Side-chain requirements of a nanobody against a VapC family toxin

A binder that meets a helical surface of mixed polarity must cover exposed hydrocarbon without stranding the charges and amides beside it, since polar groups that lose their water need new partners. The site considered here, on a type II toxin-antitoxin system VapC family toxin from a Chloroflexota bacterium, poses this problem. All structures and effects below come from computational prediction, and real binding may differ.

Target sequence: MPTILVDTWAWLALNYKGDQDYQRAQMANRELLEQNYNYVTTNFVLDETYTLLRRRAYAQRSIEFGREIQQVISMGGLELLTITPDIEQDAWRIFEKYHDLSGLSYTDCTSFAVMHLLKIQEVFSNDKHFTVMGFTRRPF

Starting nanobody (VHH): EVQLVESGGGLVQAGESLRLSCAASGSKSNIQIMGWYRQPPGKQREGVAAIALIGLMYYAESVKGRFAISKANAKNTVYLQMNSLRPEDTAVYYCKVMASDDSYWGQGTQVTVSS

Residues are numbered sequentially along each chain, not by an antibody scheme. Every swap is in the binder, and each candidate is compared with the parent sequence, the best design up to that point.

1. Ser100→Pro alters a CDR3 residue that rests against target Glu64 and hydrogen-bonds through its backbone to target Arg67. The candidate is predicted to bind worse and is set aside. No reliable pose emerges, but proline's ring may restrict the backbone geometry that this bond needs.

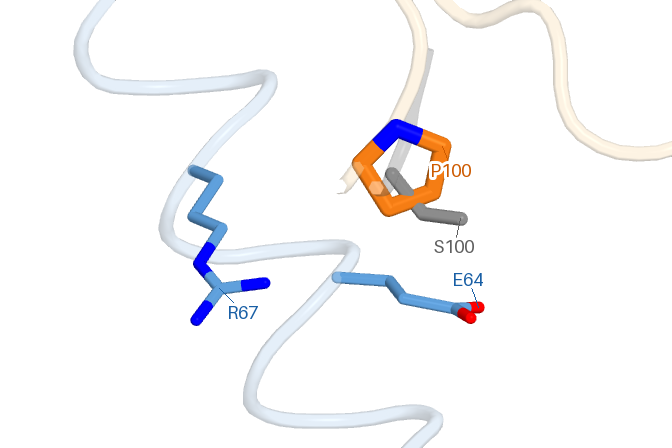
Ser100→Pro beside target Glu64 and Arg67, with the old side chain gray, the new one orange and target residues blue. Only one of the repeated predictions is pictured each time, with dashes for its possible hydrogen bonds; some don't hold up in repeat predictions, and the text doesn't count them.

2. Ile33→Arg in CDR1 is paired with Leu56→Asp in CDR2. The isoleucine lies against target Gln71 and Met75, the leucine against target Tyr39 and Val72. Predicted binding is far worse, and the complex cannot be placed with confidence. Both swaps bring charge to largely nonpolar contacts, where shedding water is probably costly, though either could be responsible.

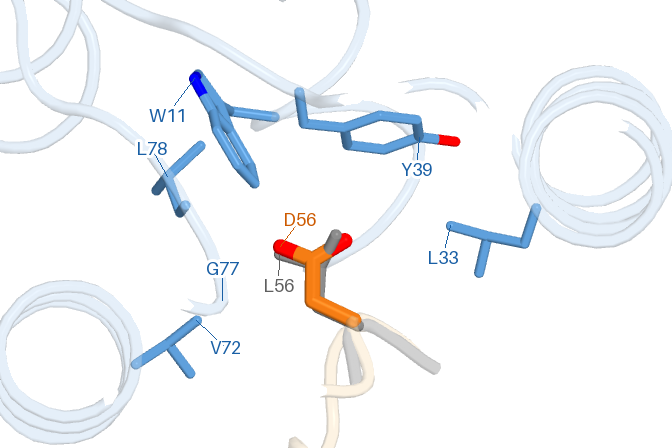
Leu56→Asp laid onto the parent's pose, among target Trp11, Leu33, Tyr39 and Val72.

3. Ile54→Trp accompanies Ser100→Leu. In CDR2, Ile54 touches target Trp11 and makes a backbone hydrogen bond to target Asn29, while Ser100 meets target Glu64 and Arg67. This candidate is predicted to bind far worse, with no dependable pose. The larger side chains may not fit, but their effects cannot be separated.

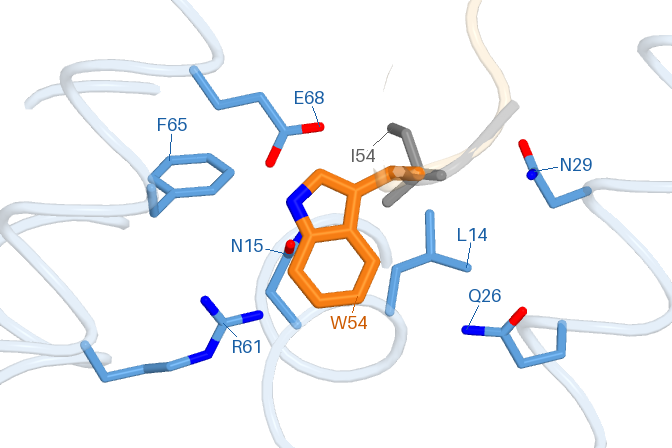
Ile54→Trp laid onto the parent's pose, near target Leu14, Asn15, Asn29, Phe65 and Glu68.

4. Leu53→Arg changes a CDR2 residue whose contribution is a backbone hydrogen bond to target Glu68. The candidate is predicted to bind better and becomes the parent sequence. Arginine keeps that bond, lies along Glu68, forms a salt bridge with it and hydrogen-bonds to target Asn15. Its long, cationic side chain appears to serve polar groups that leucine could not.

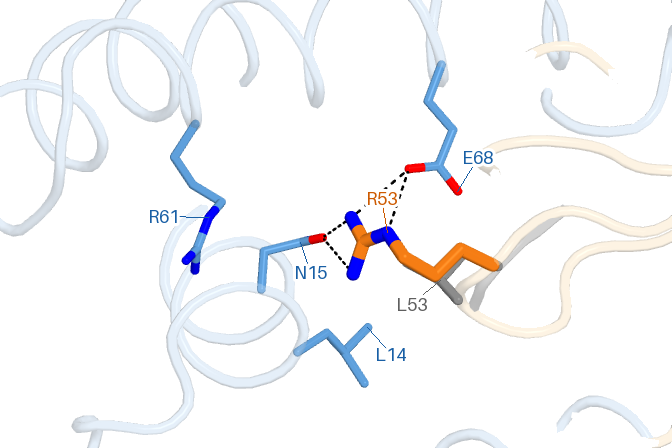
Leu53→Arg with target Leu14, Asn15, Arg61 and Glu68.

5. Gly55→Asn adds a side chain where CDR2 only grazes target Leu33. The prediction is for far worse binding, so glycine stays. Asparagine brushes target Asn29 and Leu33 without forming a hydrogen bond. An unpartnered amide may be costly in this parent, although such faint contacts hardly explain so large a loss.

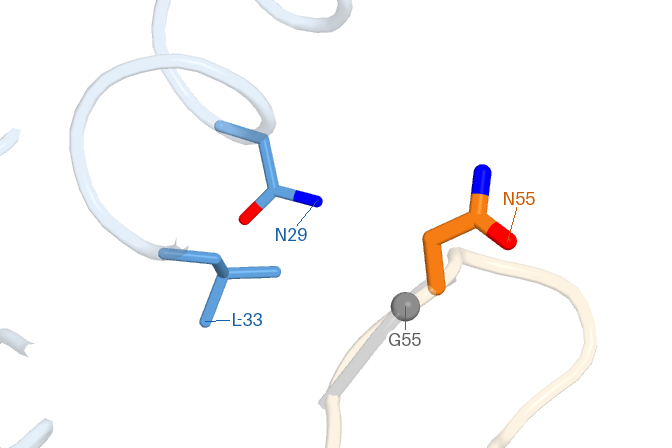
Gly55→Asn next to target Asn29 and Leu33.

6. Ile33→Val shortens the side chain resting on target Gln71 and Met75. The candidate is predicted to bind worse. Valine loses Met75 and only skims target Glu68 and Gln71, suggesting that isoleucine's extra carbon supplies useful reach. New contacts of binder Ile54 with target Phe65, and binder Tyr58 with target Gly77, do not compensate.

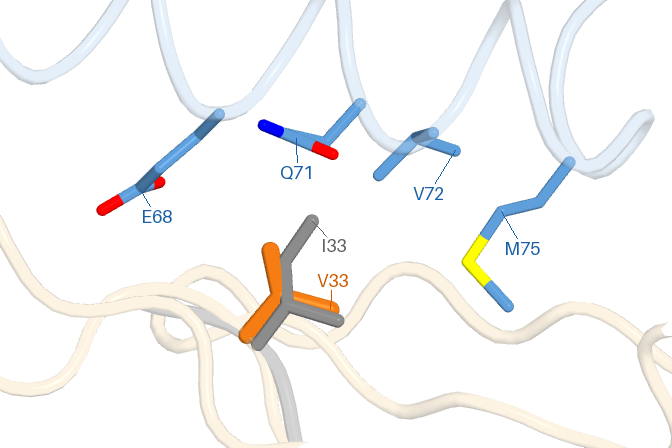
Ile33→Val facing target Glu68, Gln71, Val72 and Met75.

7. Gly55→Asn, at the margin of target Leu33, is combined with Tyr58→Trp, a CDR2 position covering target Met75 and Gly76. The pair is predicted to bind worse and is dropped. Asn55 hydrogen-bonds to target Gln26, while Trp58 extends over target Gly77 and hydrogen-bonds to the Met75 backbone. The loss is smaller than with Gly55→Asn alone, so the broader ring may help, but it is not examined by itself.

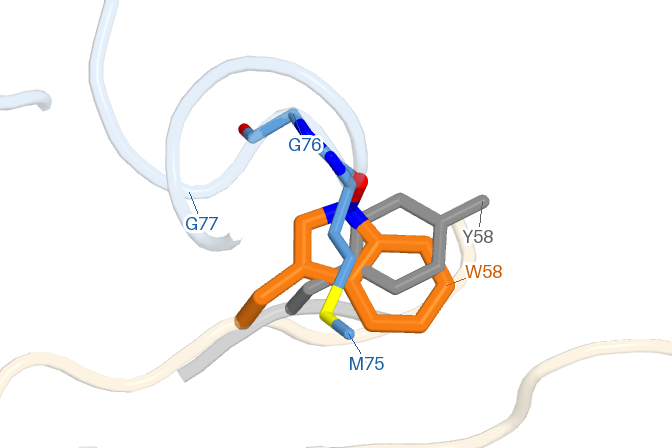
Tyr58→Trp over target Met75, Gly76 and Gly77.

8. Gln32→Glu is joined by Met57→Ile. In CDR1, Gln32 hydrogen-bonds to the backbone of target Glu64 and touches target Glu68; in CDR2, Met57 scarcely reaches target Gly77. Predicted binding is about the same, and the parent stands. Glu32 trades its contacts for a salt bridge with target Arg67, and Ile57 settles against target Leu33. Binder Ile54 and Gly55 gain backbone bonds to target Gln26 and Asn29, respectively. Gains and losses may cancel.

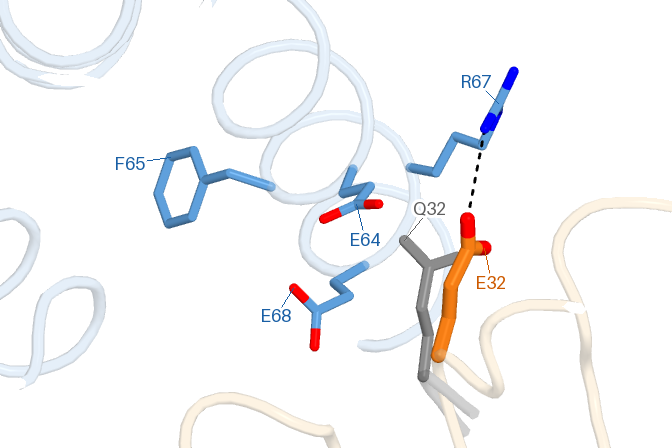
Gln32→Glu among target Glu64, Phe65, Arg67 and Glu68.

9. Gln32→Glu alone replaces the amide that contacts target Glu64 and Glu68. This candidate is predicted to bind worse. Glutamate remains against Glu68, but lacks both the Glu64 hydrogen bond and the Arg67 salt bridge, although binder Arg53 gains a bridge to Glu64. Losing a donor and adding negative charge near acids is the likely cost. The comparison suggests that Met57→Ile offsets it in candidate 8.

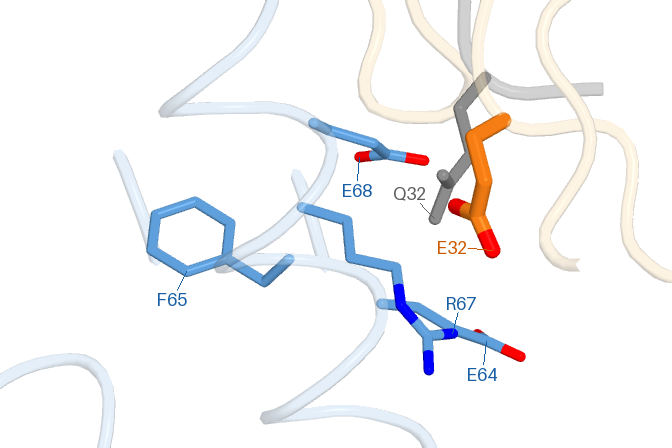
Gln32→Glu as a single swap, with target Glu64, Phe65, Arg67 and Glu68.

10. Arg53→Gln neutralizes the residue that pairs with target Glu68 and hydrogen-bonds to target Asn15. Far worse binding is predicted. Only the backbone bond to Glu68 survives, as with the original leucine, so polarity alone seems insufficient without arginine's charge and length.

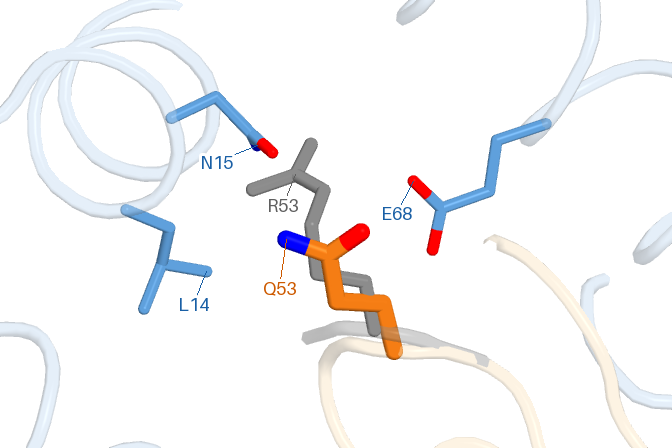
Arg53→Gln near target Leu14, Asn15 and Glu68.

11. Gln32→Val and Ala50→Ile introduce branched hydrocarbon at a position meeting target Glu64 and Glu68 and at a CDR2 position touching target Met75. The candidate is predicted to bind far worse, and its placement is uncertain. Valine cannot reproduce glutamine's hydrogen bond, and isoleucine may crowd Met75; either or both could matter.

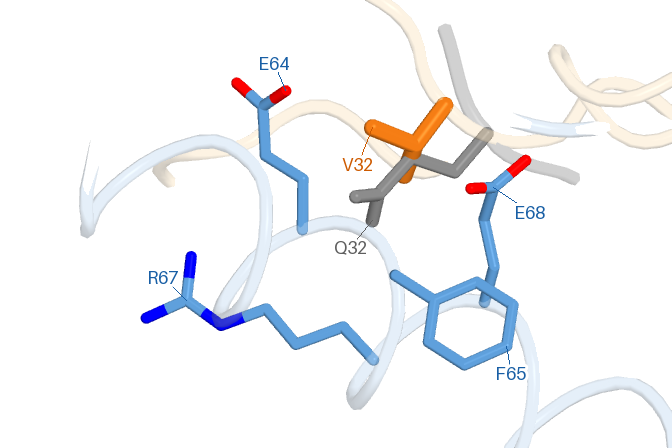
Gln32→Val beside target Glu64, Phe65, Arg67 and Glu68.

12. Arg53→His puts an imidazole in place of the group linking target Asn15 and Glu68. It is predicted to bind worse, and arginine is retained. Histidine touches Glu68 and hydrogen-bonds to it through side chain and backbone, but loses the salt bridge and Asn15. This partial replacement plausibly explains why the shorter, mostly neutral ring costs less than glutamine.

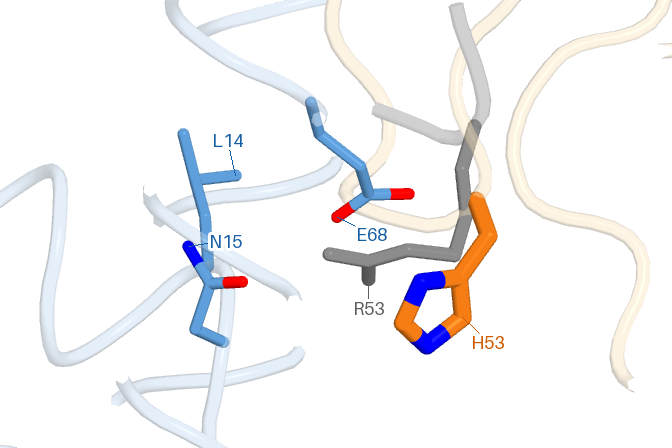
Arg53→His with target Leu14, Asn15 and Glu68.

13. Ala52→Ser adds a hydroxyl to a small CDR2 residue lying against target Glu68. Predicted binding is better, and the swap enters the parent sequence. Serine makes only glancing contact with target Val72 and Met75, and binder Ile54 loses its contact with target Trp11. These contacts do not account for the gain.

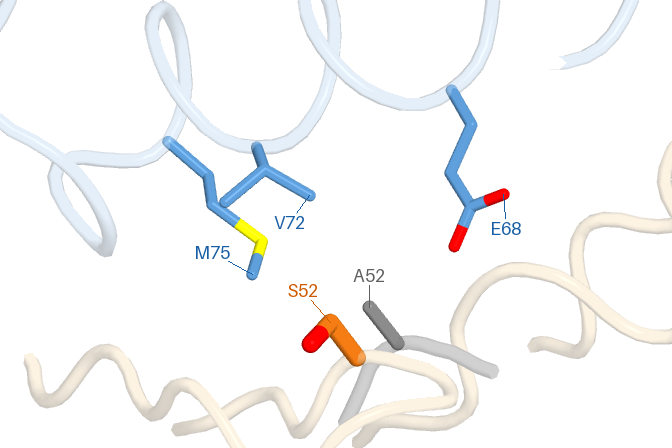
Ala52→Ser near target Glu68, Val72 and Met75.

14. Met57→Ile is paired with Met98→Tyr. The first methionine lightly brushes target Gly76 and Gly77, and the second, in CDR3, leans on target Gln71. The candidate is predicted to bind better, and both swaps are carried forward. Ile57 meets target Leu33, while Tyr98 spans Gln71 and Met75. Binder Ser52 now hydrogen-bonds to target Glu68, although binder Gln32 leaves Glu68 and binder Ile54 loses its bond to target Asn29. Fuller nonpolar coverage is a plausible cause, but neither swap can be credited alone.

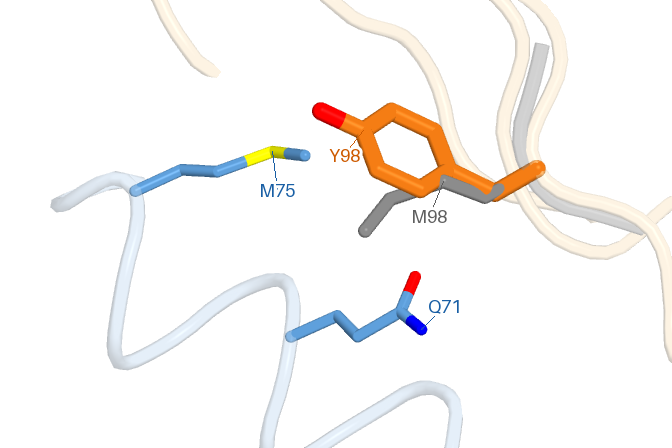
Met98→Tyr against target Gln71 and Met75.

15. Ile57→Tyr and Tyr98→Ser change the residues covering, respectively, target Leu33 and target Gln71 and Met75. The combination is predicted to bind far worse. Tyr57 still touches Leu33, whereas Ser98 hydrogen-bonds to Gln71 and gives up Met75. The hydrogen bond probably cannot replace the ring's coverage, though the bulkier Tyr57 may contribute.

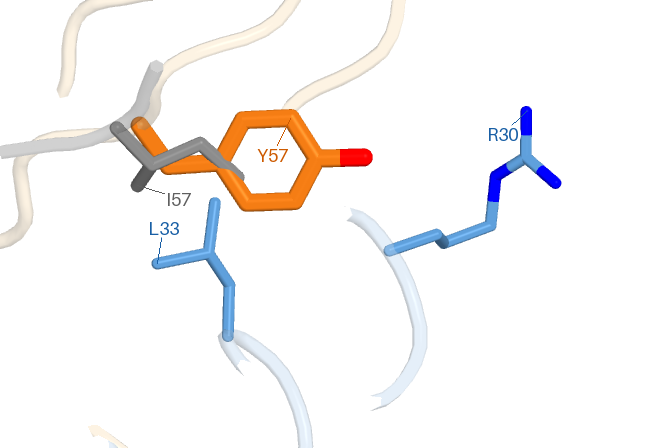
Ile57→Tyr beside target Arg30 and Leu33.

16. Gly55→Ser accompanies Tyr98→Gly. The backbone of Gly55 now hydrogen-bonds to target Asn29, and Tyr98 covers target Gln71 and Met75. Again the prediction is for far worse binding. Ser55 preserves the backbone bond, but Gly98 hardly reaches Gln71, and new contacts from binder Gln32 to target Arg67, Glu68 and Gln71 do not make up the difference. Loss of the ring is the likelier cause, although it is not isolated.

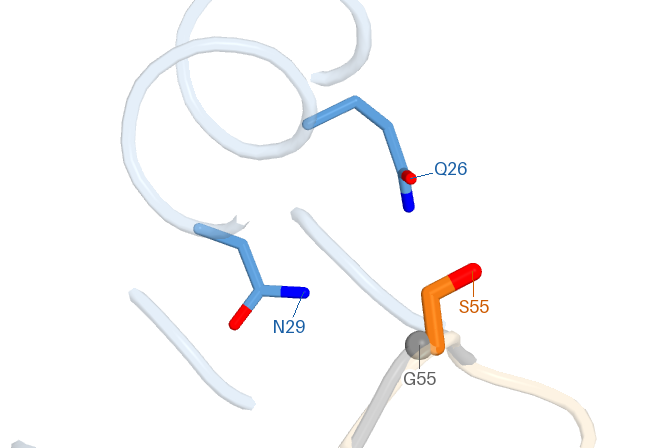
Gly55→Ser with target Gln26 and Asn29.

17. Gly55→Asn is applied to the current parent, whose glycine bonds through its backbone to target Asn29. Predicted binding is essentially unchanged, and glycine is kept. Asparagine preserves that bond and adds one to target Gln26. Since the Gln26 bond also appears in candidate 7, it alone cannot explain the tolerance; the swaps adopted nearby may have repositioned the loop.

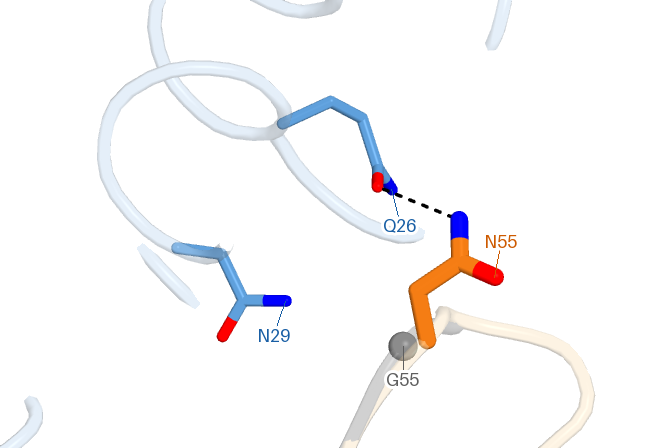
Gly55→Asn beside target Gln26 and Asn29.

18. Asn30→Tyr and Ile33→Phe bring rings into CDR1, where asparagine hydrogen-bonds to target Glu64 and isoleucine contacts target Gln71 and Met75. The candidate is predicted to bind far worse and is not adopted. Tyr30 touches Glu64 without the hydrogen bond. Phe33 keeps isoleucine's partners, but binder Tyr98 loses Met75. The missing bond and competition between rings are both possible causes.

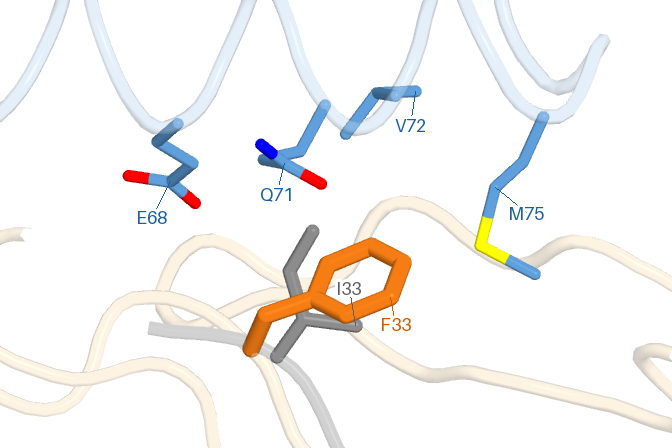
Ile33→Phe facing target Glu68, Gln71, Val72 and Met75.

The best design overall is candidate 14, carrying Ala52→Ser, Leu53→Arg, Met57→Ile and Met98→Tyr. It is predicted to bind far better than the starting nanobody, with moderate confidence in the modelled interface.

Final sequence: EVQLVESGGGLVQAGESLRLSCAASGSKSNIQIMGWYRQPPGKQREGVAAISRIGLIYYAESVKGRFAISKANAKNTVYLQMNSLRPEDTAVYYCKVYASDDSYWGQGTQVTVSS

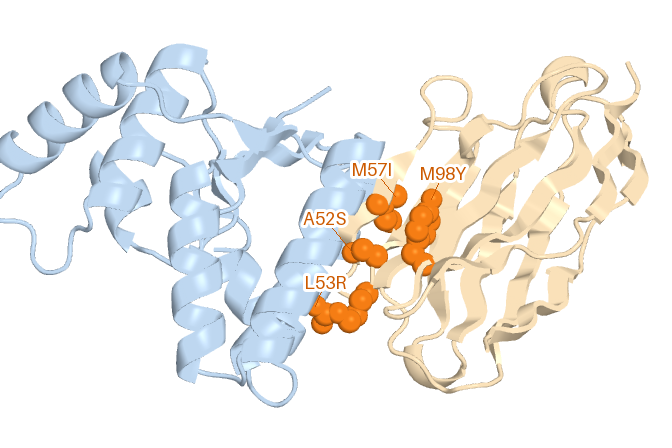
The final complex, with the target pale blue, the binder pale orange and side chains that differ from the start shown as orange spheres.

The predictions favor a binder that meets target Glu68 with positive charge and hydrogen-bond donors. Arginine at binder position 53 has the clearest support: it also reaches target Asn15, and it outperforms leucine, glutamine and histidine despite lying near the like charge of target Arg61. Serine is preferred to alanine at position 52, and in the final model it too bonds to Glu68. Binder Asn30 supplies a hydrogen bond to target Glu64.

Around this polar center, the predictions favor well-fitted nonpolar surface. Target Gln71 and Met75 are covered by binder Ile33 and Tyr98, with Ala50 and Tyr58 also against Met75. Binder Ile54 lies among target Trp11, Leu14 and Phe65, Leu56 meets target Trp11, Tyr39 and Val72, and Ile57 covers target Leu33. Glycine remains the safest choice at binder position 55, where tolerance of asparagine depends on the surrounding sequence.

The swaps to avoid on single-change evidence are valine at binder position 33, glutamate at 32, proline at 100 and loss of arginine at 53. On the weaker evidence of paired swaps, the predictions also disfavor charge at 33 or 56, added bulk at 30, 33, 50 or 54, and a small residue at 98.